The target is the transcription antitermination protein NusB from Neisseriaceae.

Target sequence: MKTPRRRAREFAVQALYQAALNQAGAPETAKNIRESQDFAKADDALFTALFFGAANKQSEYMQIIRPLLDRDEKDVNPVERAVLLMACHELSAMPETPYPVIINEAIEVTKTFGGTDSHKFINGILDKLAAQLRPNDPKRS

Starting antibody Fv, numbered sequentially along each chain: VH: QITLKESGPTLVKPTQTLTLTCTVSGFSLTVNMVHWIRQPPGKALEWLGVILQAGFKNYNAAFMSRLTITKDNSKNQVVLTMNNMDPVDTATYYCARSKLLQNRLDYWGQGTLVTVSS VL: DIQMTQSPSSLSASVGDRVTITCKASQDIDDDVAWYQQKPGKAPKLLIYDADTRYTGVPDRFSGSGYGTDFTFTISSLQPEDIATYFCQQTKELPLTFGQGTKLEIK

Predicted complex (target, then binder):
């Protein structure tokens, strides 16, 4: 079964995308997401931590992400941008989740919503980001 | 009442460009997405693509070289353009709605049959 | 691309019968399946998503199940108004892909 935590990450990407599209505040966007029929199956605490954490520090995270991009920031797909922000926040602020899990979850969400090769782009960026933000974490097996 | 309606030509000659318009009512394109899907006679539905914001689109790779989807939020319209039509492109064309970044399609138009023949 | 293989292609049943339609995905798609009803001359309607969740307003006689690659759609007691074509769709990843459909008729 798709886990409540996987669902929370999907909803966090949807919320980040929706907030950027509509230039809407995070509380309003979260309310709209939580009112959906299927939100009850998601981990609300994880959704809240990921969405508000990424939304509140977008500029800081983009400063970290931007040097790692292989293209101009304006050419990054909005779905890819939302995934990068969510993963950057989780890598930065939530050490209880191992970085290989963060990267794998981000790749899976990217496959669901992104373009044909978006997951490869995401994987390349997040490998570099994890090396920078998690240098002392246990290495992948 | 949520509705989607496809409009445009029903007969197109080979090599011509098809333009179809999906006119929507009862929902906003700022919190919903519109996808284009087609069904060739006797075959399964084929997803063509969906438009994102700011010029970004996700297209089915099989069609992306000749497919353009645009939207006009003020007119409640999503427009499909497909170049270099061929008789194999004869199909019923649908537009359908999803919530932002959902892959299930909760409302569909009734579809419009487009025939490509000399 | 993920292929969805639907069976049977057509089905005839009596009012009150239990009807079962299956879809098989070419790879593991978790529970990421939707089911649609399309009555003749009308737009498709979403019935089931996430393999087993009924869309708002869908009668209880419609249900779905499955995980991984094998999915089942069931009408517990067929009604006259259920004459339609039914098709599955994977919602796991783009491009979205569909089963070819099952035409359901009532005797």
């Amino acid at each position: 079964m798709k886990t409540p935590r996987r669902r929370a990450r999907e909803f966090a990407v949807q919320a980040l995308y929706q907030a950027a599209l509509n230039q809407a505040g995070a509380p309003e966007t979260a309310k709209n997401i939580r009112e959906s029929q299927d939100f009850a199956k998601a981990d609300d605490a994880l959704f809240t931590a990921l969405f508000f954490g990424a939304a509140n520090k977008q500029s800081e995270y983009m400063q970290i992400i931007r040097p790692l991009l292989d293209r101009d920031e304006k050419d990054v797909n909005p779905v890819e941008r939302a995934v990068l922000l969510m993963a950057c926040h989780e890598l930065s602020a939530m050490p209880e989740t191992p970085y290989p899990v963060i990267i794998n979850e981000a790749i899976e969400v990217t496959k669901t919503f992104g373009g044909t090769d978006s997951h490869k782009f995401i994987n390349g960026i997040l490998d570099k980001l994890a090396a920078q933000l998690r240098p002392n974490d246990p290495k992948r097996s | 009442q949520i509705t989607l309606k496809e409009s445009g030509p029903t007969l197109v000659k080979p090599t011509q460009t098809l333009t179809l318009t999906c006119t929507v009512s009862g929902f906003s394109l700022t919190v919903n997405m519109v996808h284009w899907i087609r069904q060739p006679p006797g075959k399964a539905l084929e997803w063509l693509g969906v438009i994102l914001q700011a010029g970004f689109k996700n297209y089915n790779a099989a069609f992306m070289s000749r497919l353009t989807i645009t939207k006009d939020n003020s007119k409640n319209q999503v427009v499909l353009t497909m170049n270099n039509m061929d008789p194999v492109d004869t199909a019923t064309y649908y537009c359908a709605r999803s919530k932002l970044l959902q892959n299930r399609l909760d409302y569909w138009g009734q579809g419009t049959l487009v025939t490509v023949s000399s | 691309d993920i292929q969805m293989t639907q069976s049977p292609s057509s089905l005839s049943a009596s009012v009150g019968d239990r009807v079962t339609i299956t879809c098989k995905a070419s790879q593991d798609i978790d529970d990421d399946v939707a089911w649609y009803q399309q009555k003749p001359g009308k737009a498709p309607k979403l019935l089931i998503y996430d393999a087993d969740t009924r869309y708002t307003g869908v009668p209880d006689r419609f249900s779905g199940s499955g995980y991984g690659t094998d999915f089942t759609f069931t009408i517990s007691s067929l009604q006259p108004e259920d004459i339609a074509t039914y098709f599955c769709q994977q919602t796991k990843e783009l491009p979205l892909t569909f089963g070819q459909g099952t035409k359901l008729e009532i005797k």

All structures and outcomes here are computed predictions, and none has been confirmed by experiment.

## Candidate 1

With VH M33→V + L52→M + F56→K + Q102→L, the binder is predicted to hold NusB far less tightly. In the starting design, VH F56 in CDR-H2 lies against target D75 through P78, and VH L52 against target Y17. Trading that aromatic ring for a flexible, charged lysine may be costly, but the variant has no reliable placement from which to judge. The starting sequence remains the working design.

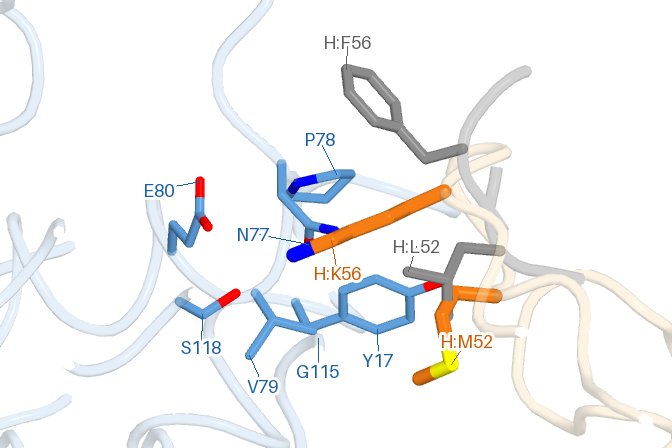
VH F56→K + L52→M overlaid on the earlier pose near target Y17, N77 and P78, with old side chains gray, new ones orange and target residues blue. In every panel, a dashed line is a polar contact in that particular model; the discussion ignores those that don't recur across predictions.

## Candidate 2

When modelled, VH Q53→L + VL D52→K + VL R54→N + VL K92→Q looks like a downgrade. The mutated VL residues give up salt bridges to target K41 and E108, along with backbone hydrogen bonds to target Q37 and T112. The binder sits differently, with VH residue 53 moving from target L21 to Y17. Lost charge pairing is a plausible cause, and nothing is kept.

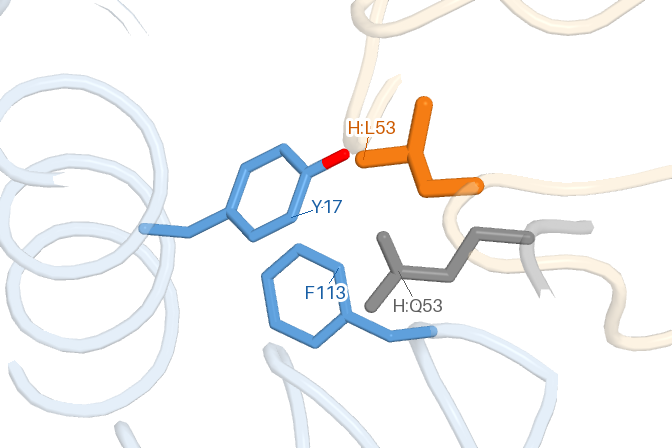
VH Q53→L near target Y17 and F113, with the old binder overlaid on the new pose.

## Candidate 3

Relative to the working design, VL D31→N + D50→S weakens the predicted interaction. Both aspartates, in CDR-L1 and CDR-L2, form salt bridges with target R7 that their neutral replacements cannot make. Removing the like-charge encounter between VL D50 and target D38 apparently does not compensate, so the aspartates stay.

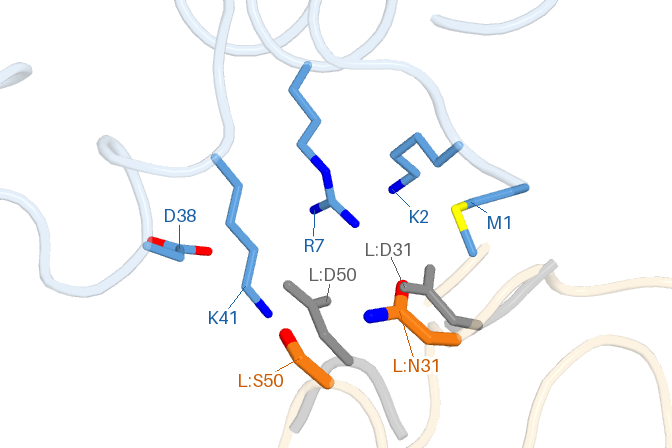
VL D31→N + D50→S near target K2, R7 and D38.

## Candidate 4

With VL Y49→V + Y55→F + L94→Y, the binder is expected to bind less avidly. The framework residue VL Y49 rests against target Q37 and D38 and hydrogen-bonds to the glutamine, whereas valine, short and nonpolar, keeps no lasting contact. The new aromatic rings only graze NusB. Although CDR-L1 gains polar contacts, VH loses hydrogen bonds, and the set is dropped.

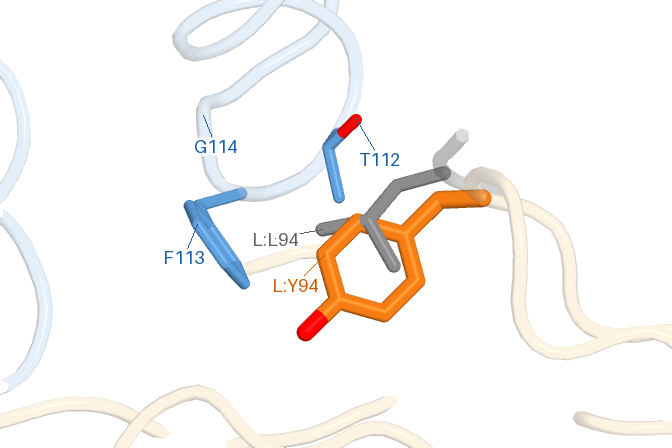
VL L94→Y near target T112, F113 and G114.

## Candidate 5

On computation, VH Q53→I + N58→I looks like a major downgrade. VH Q53 originally leans on target L21, while VH N58 hydrogen-bonds to the backbone of target F113. An isoleucine side chain cannot supply that bond, though without a dependable pose this explanation is tentative. The working design is unchanged.

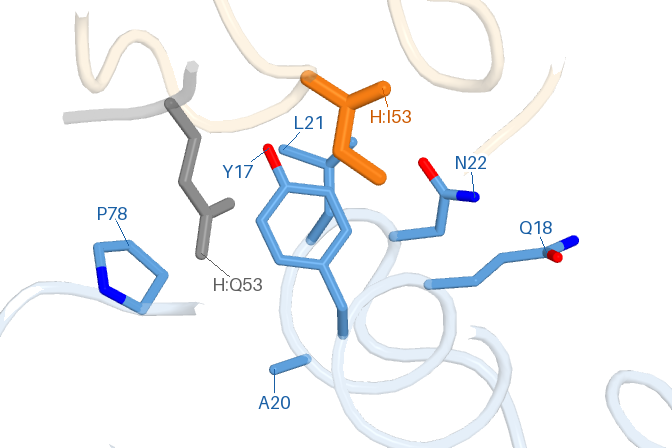
VH Q53→I overlaid on the earlier pose near target Y17, L21 and N22.

## Candidate 6

Compared with the working design, VH L52→D + Q53→D + F56→Y makes the modelled interaction much weaker. The original CDR-H2 residues cover target Y17, L21 and the stretch ending at P78. Burying adjacent carboxylates on this partly hydrophobic surface could be expensive, but the variant's position is too uncertain to blame any one mutation. It is set aside.

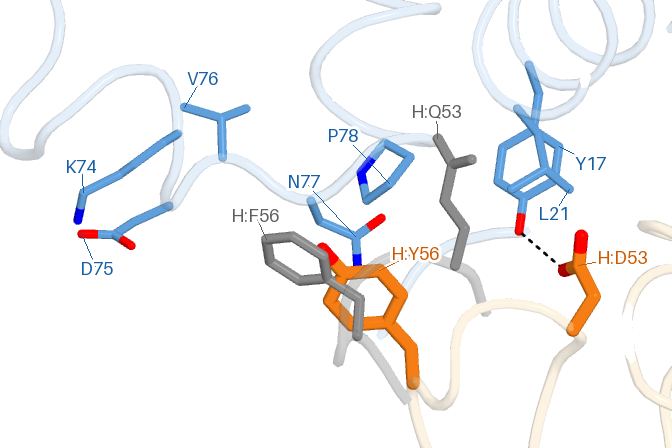
VH Q53→D + F56→Y near target Y17, L21 and P78.

## Candidate 7

With VH Q53→E + F56→Y + L100→S + Q102→R, the binder is predicted to bind more avidly. In CDR-H3, where VH Q102 only brushed NusB, arginine forms a salt bridge with target E10 and a hydrogen bond with target Q14. VH E53 stays against target L21 and adds a hydrogen bond to target Y17. These gains seem to outweigh reduced packing by VH Y56 and S100 and hydrogen bonds lost elsewhere. This becomes the working design.

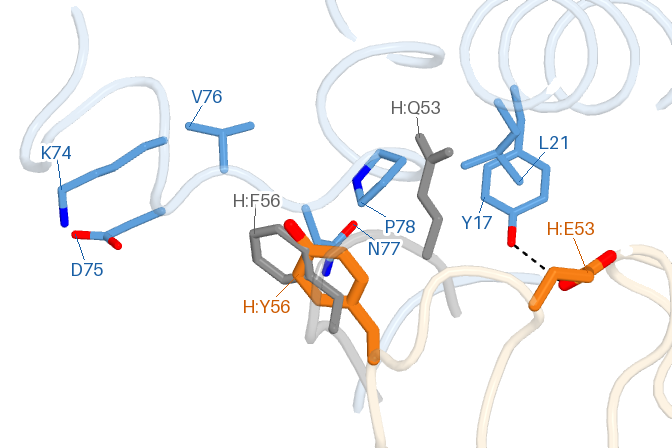
VH Q53→E + F56→Y near target Y17, L21, N77 and P78.

## Candidate 8

Checked computationally, VH V31→K + M33→Q looks like an upgrade. Neither CDR-H1 position engages NusB consistently in the working design. Now VH K31 skims target N22 and VH Q33 skims target Y17. Farther away, VL D30 settles against target K2, while VL D32 nears the like-charged target E10. These contacts do not clearly explain the gain. Both mutations carry forward.

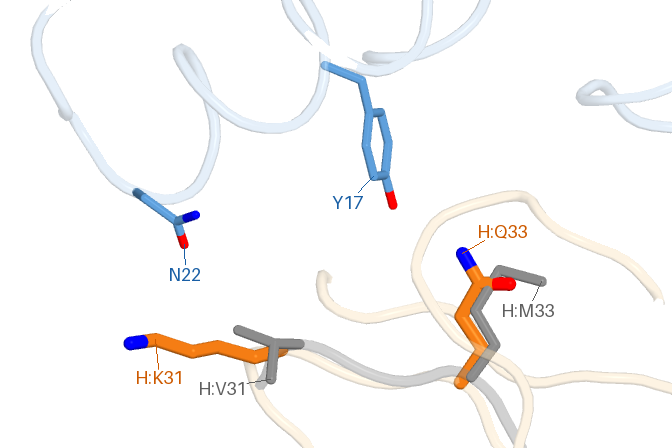
VH V31→K + M33→Q near target Y17 and N22.

## Candidate 9

Against the working design, VH R104→D + VL R54→T gives a weaker predicted interaction. Reversing the charge at VH 104 removes its salt bridge to target D38, and VL residue 54 loses its backbone hydrogen bond to target Q37. VH R102 also lets go of target E10 and Q14, suggesting that the disturbance spreads through CDR-H3. Neither mutation is retained.

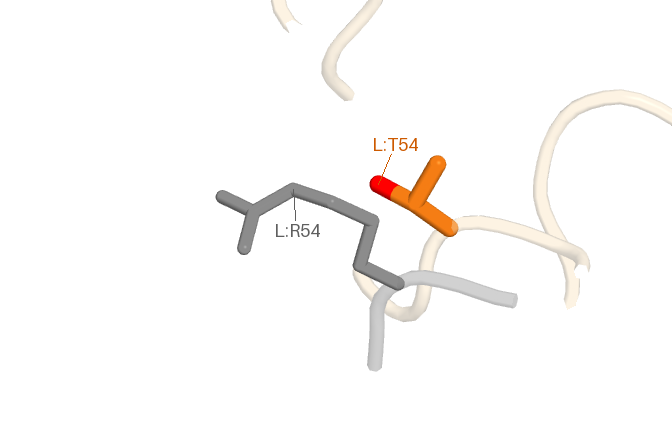
VL R54→T, with no target residue near enough to draw.

## Candidate 10

With VH L52→D + R104→H, binding is expected to be far weaker. VH residue 52 has only glancing contact with target Y17 before and after. Histidine, shorter than arginine and mostly neutral, loses the bridge to target D38. VH R102 takes over that partner but abandons target E10 and Q14, suggesting that each acidic site needs its own arginine. The working design stands.

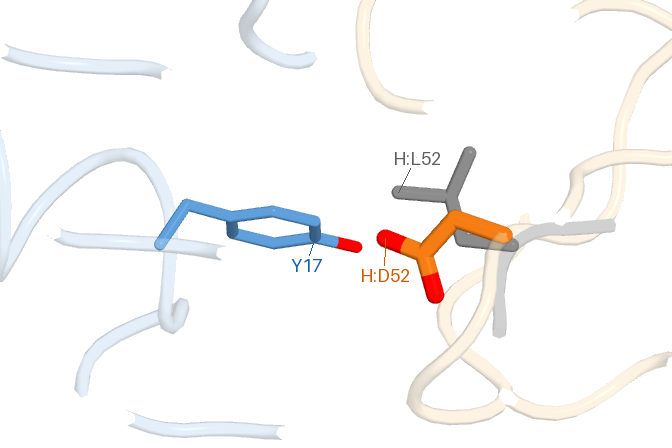
VH L52→D beside target Y17.

## Candidate 11

As modelled, VH L52→E + VL Y55→F + VL L94→K comes out as an upgrade. In CDR-L3, VL K94 hydrogen-bonds to the backbone of target G114, which leucine merely grazed. VH E52 still only brushes target Y17, and VL F55 now just reaches target Q37. Elsewhere, VH Q33 gains a hydrogen bond to target Y17, while VL Y49 loses its bond to target Q37. The new polar contacts may explain the gain, and the whole set is adopted.

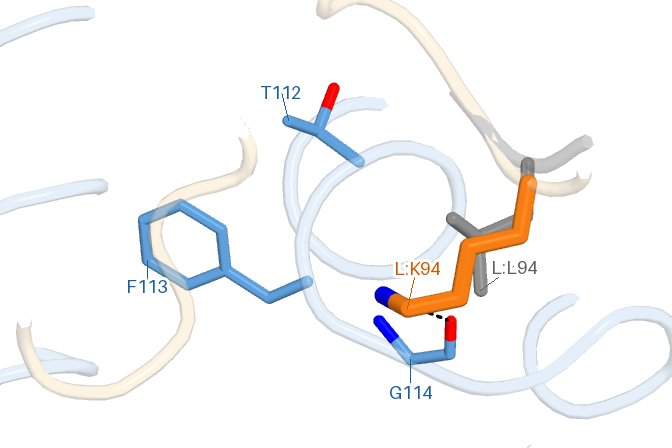
VL L94→K near target T112, F113 and G114.

## Candidate 12

Relative to the working design, VH E53→D + VL T53→M strengthens the computed interaction. VL M53 exchanges threonine's hydrogen bond to target K41 for broader packing across target Q37, D38 and K41. The shorter VH D53 stays against target Y17 and L21. Hydrogen bonding to that tyrosine passes from VH residues 53 and 33 to VH E52 and the VH A54 backbone. Either rearrangement could improve the fit, and both mutations are kept.

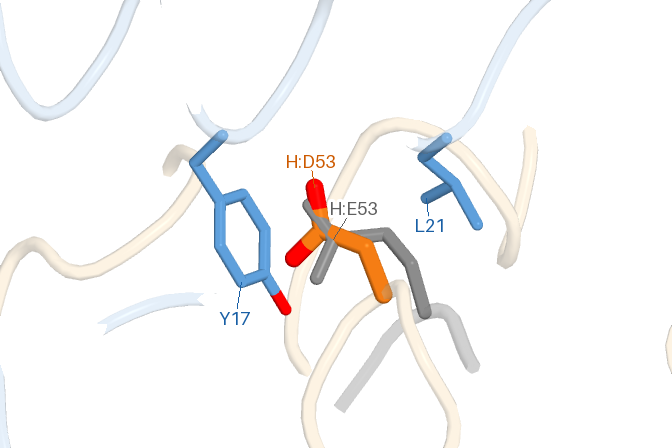
VH E53→D near target Y17 and L21.

## Candidate 13

With VH S100→G + L101→I, the binder is predicted to bind far less avidly. VH S100 hydrogen-bonds to target Q14 and Q18, whereas glycine makes no stable contact and may loosen CDR-H3. VH I101 retains leucine's partners, target Y17, V79 and F113, and adds target Q14. VH E52 and A54 also lose their bonds to target Y17. The serine loss is the likelier cause, though it is not tested alone. Both mutations are discarded.

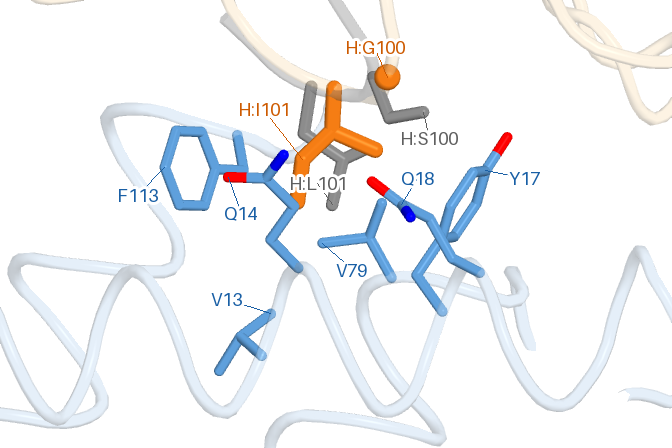
VH S100→G + L101→I near target Q14, Y17, Q18, V79 and F113.

## Candidate 14

In the calculation, VH K31→S + A54→E + R102→M looks like a steep downgrade. VH M102 still lies against target F113 but cannot reproduce arginine's salt bridge to target E10 or its hydrogen bond to target Q14. VH E54 keeps a hydrogen bond to target Y17, and VH S31 gives up only a faint contact. Losing the arginine probably matters, although another acid in CDR-H2 could also hurt. None of this carries forward.

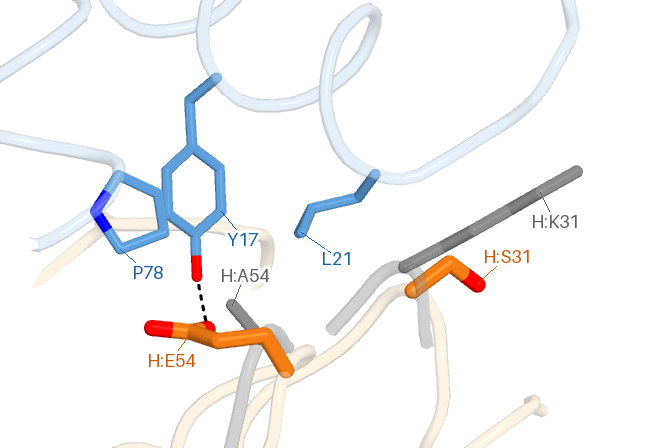
VH K31→S + A54→E with target Y17, L21 and P78.

## Candidate 15

Compared with the working design, VH R102→M + VL M53→T makes the predicted interaction weaker. Methionine at VH 102 again forfeits the bonds to target E10 and Q14. VL T53 recovers its hydrogen bond to target K41 but surrenders the wider packing. Both losses may contribute, and the pair is rejected.

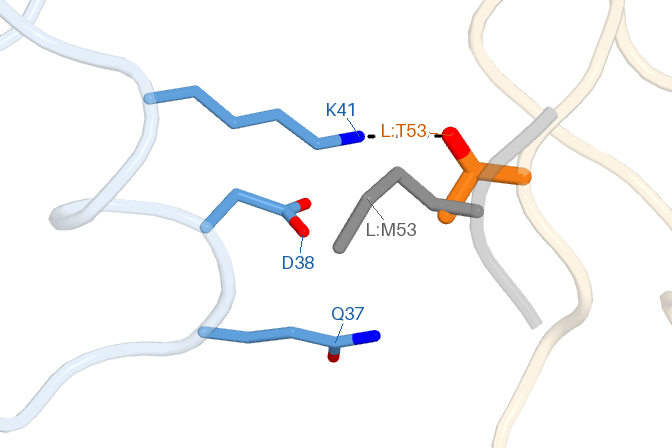
VL M53→T near target Q37, D38 and K41.

## What NusB wants from a binder

The best design is candidate 12, which includes the changes inherited from candidates 7, 8 and 11. Its interface is confidently modelled, and it is predicted to bind far better than the start.

Final sequence: VH: QITLKESGPTLVKPTQTLTLTCTVSGFSLTKNQVHWIRQPPGKALEWLGVIEDAGYKNYNAAFMSRLTITKDNSKNQVVLTMNNMDPVDTATYYCARSKSLRNRLDYWGQGTLVTVSS VL: DIQMTQSPSSLSASVGDRVTITCKASQDIDDDVAWYQQKPGKAPKLLIYDADMRFTGVPDRFSGSGYGTDFTFTISSLQPEDIATYFCQQTKEKPLTFGQGTKLEIK

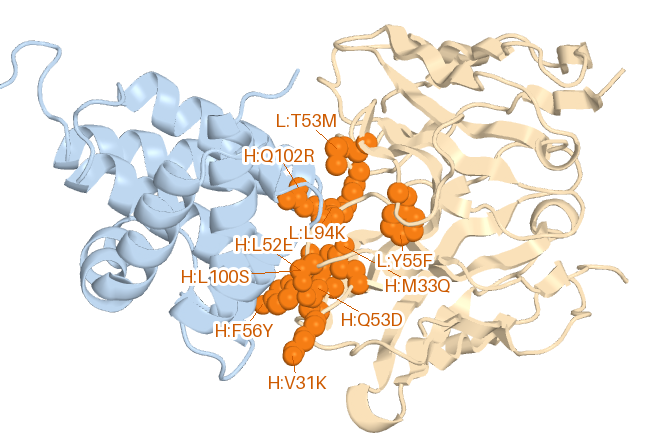
The final complex, with NusB pale blue, the binder pale orange and side chains that differ from the start as orange spheres.

The predictions favor charges matched to each patch of NusB, although mutations always come in groups, so individual roles remain inferences. Arginines at VH 102 and 104 pair with target E10 and D38, and VL K92 with target E108. Aspartates at VL 30, 31, 32, 50 and 52 meet the basic target residues K2, R6, R7 and K41.

Around target Y17, the predictions favor packing mixed with hydrogen bonds. Hydrophobic VH L101 covers target Y17, V79 and F113, while small, polar VH S100 bonds to target Q14 and Q18. VH E52, D53 and A54 gather around the tyrosine, and an aromatic ring at VH 56 rests on target N77 and P78. Elsewhere, bulky VL Y49 and M53 cover target Q37 and D38, and VL K94 offers a hydrogen bond to the backbone of target G114.

The modelled results argue against neutralizing or reversing the paired charges, shrinking VL Y49, or putting lysine at VH 56 or glycine at VH 100. Acids in CDR-H2 call for care: the best design carries VH E52 and D53, yet every candidate containing VH D52 or E54 is predicted to bind far more weakly.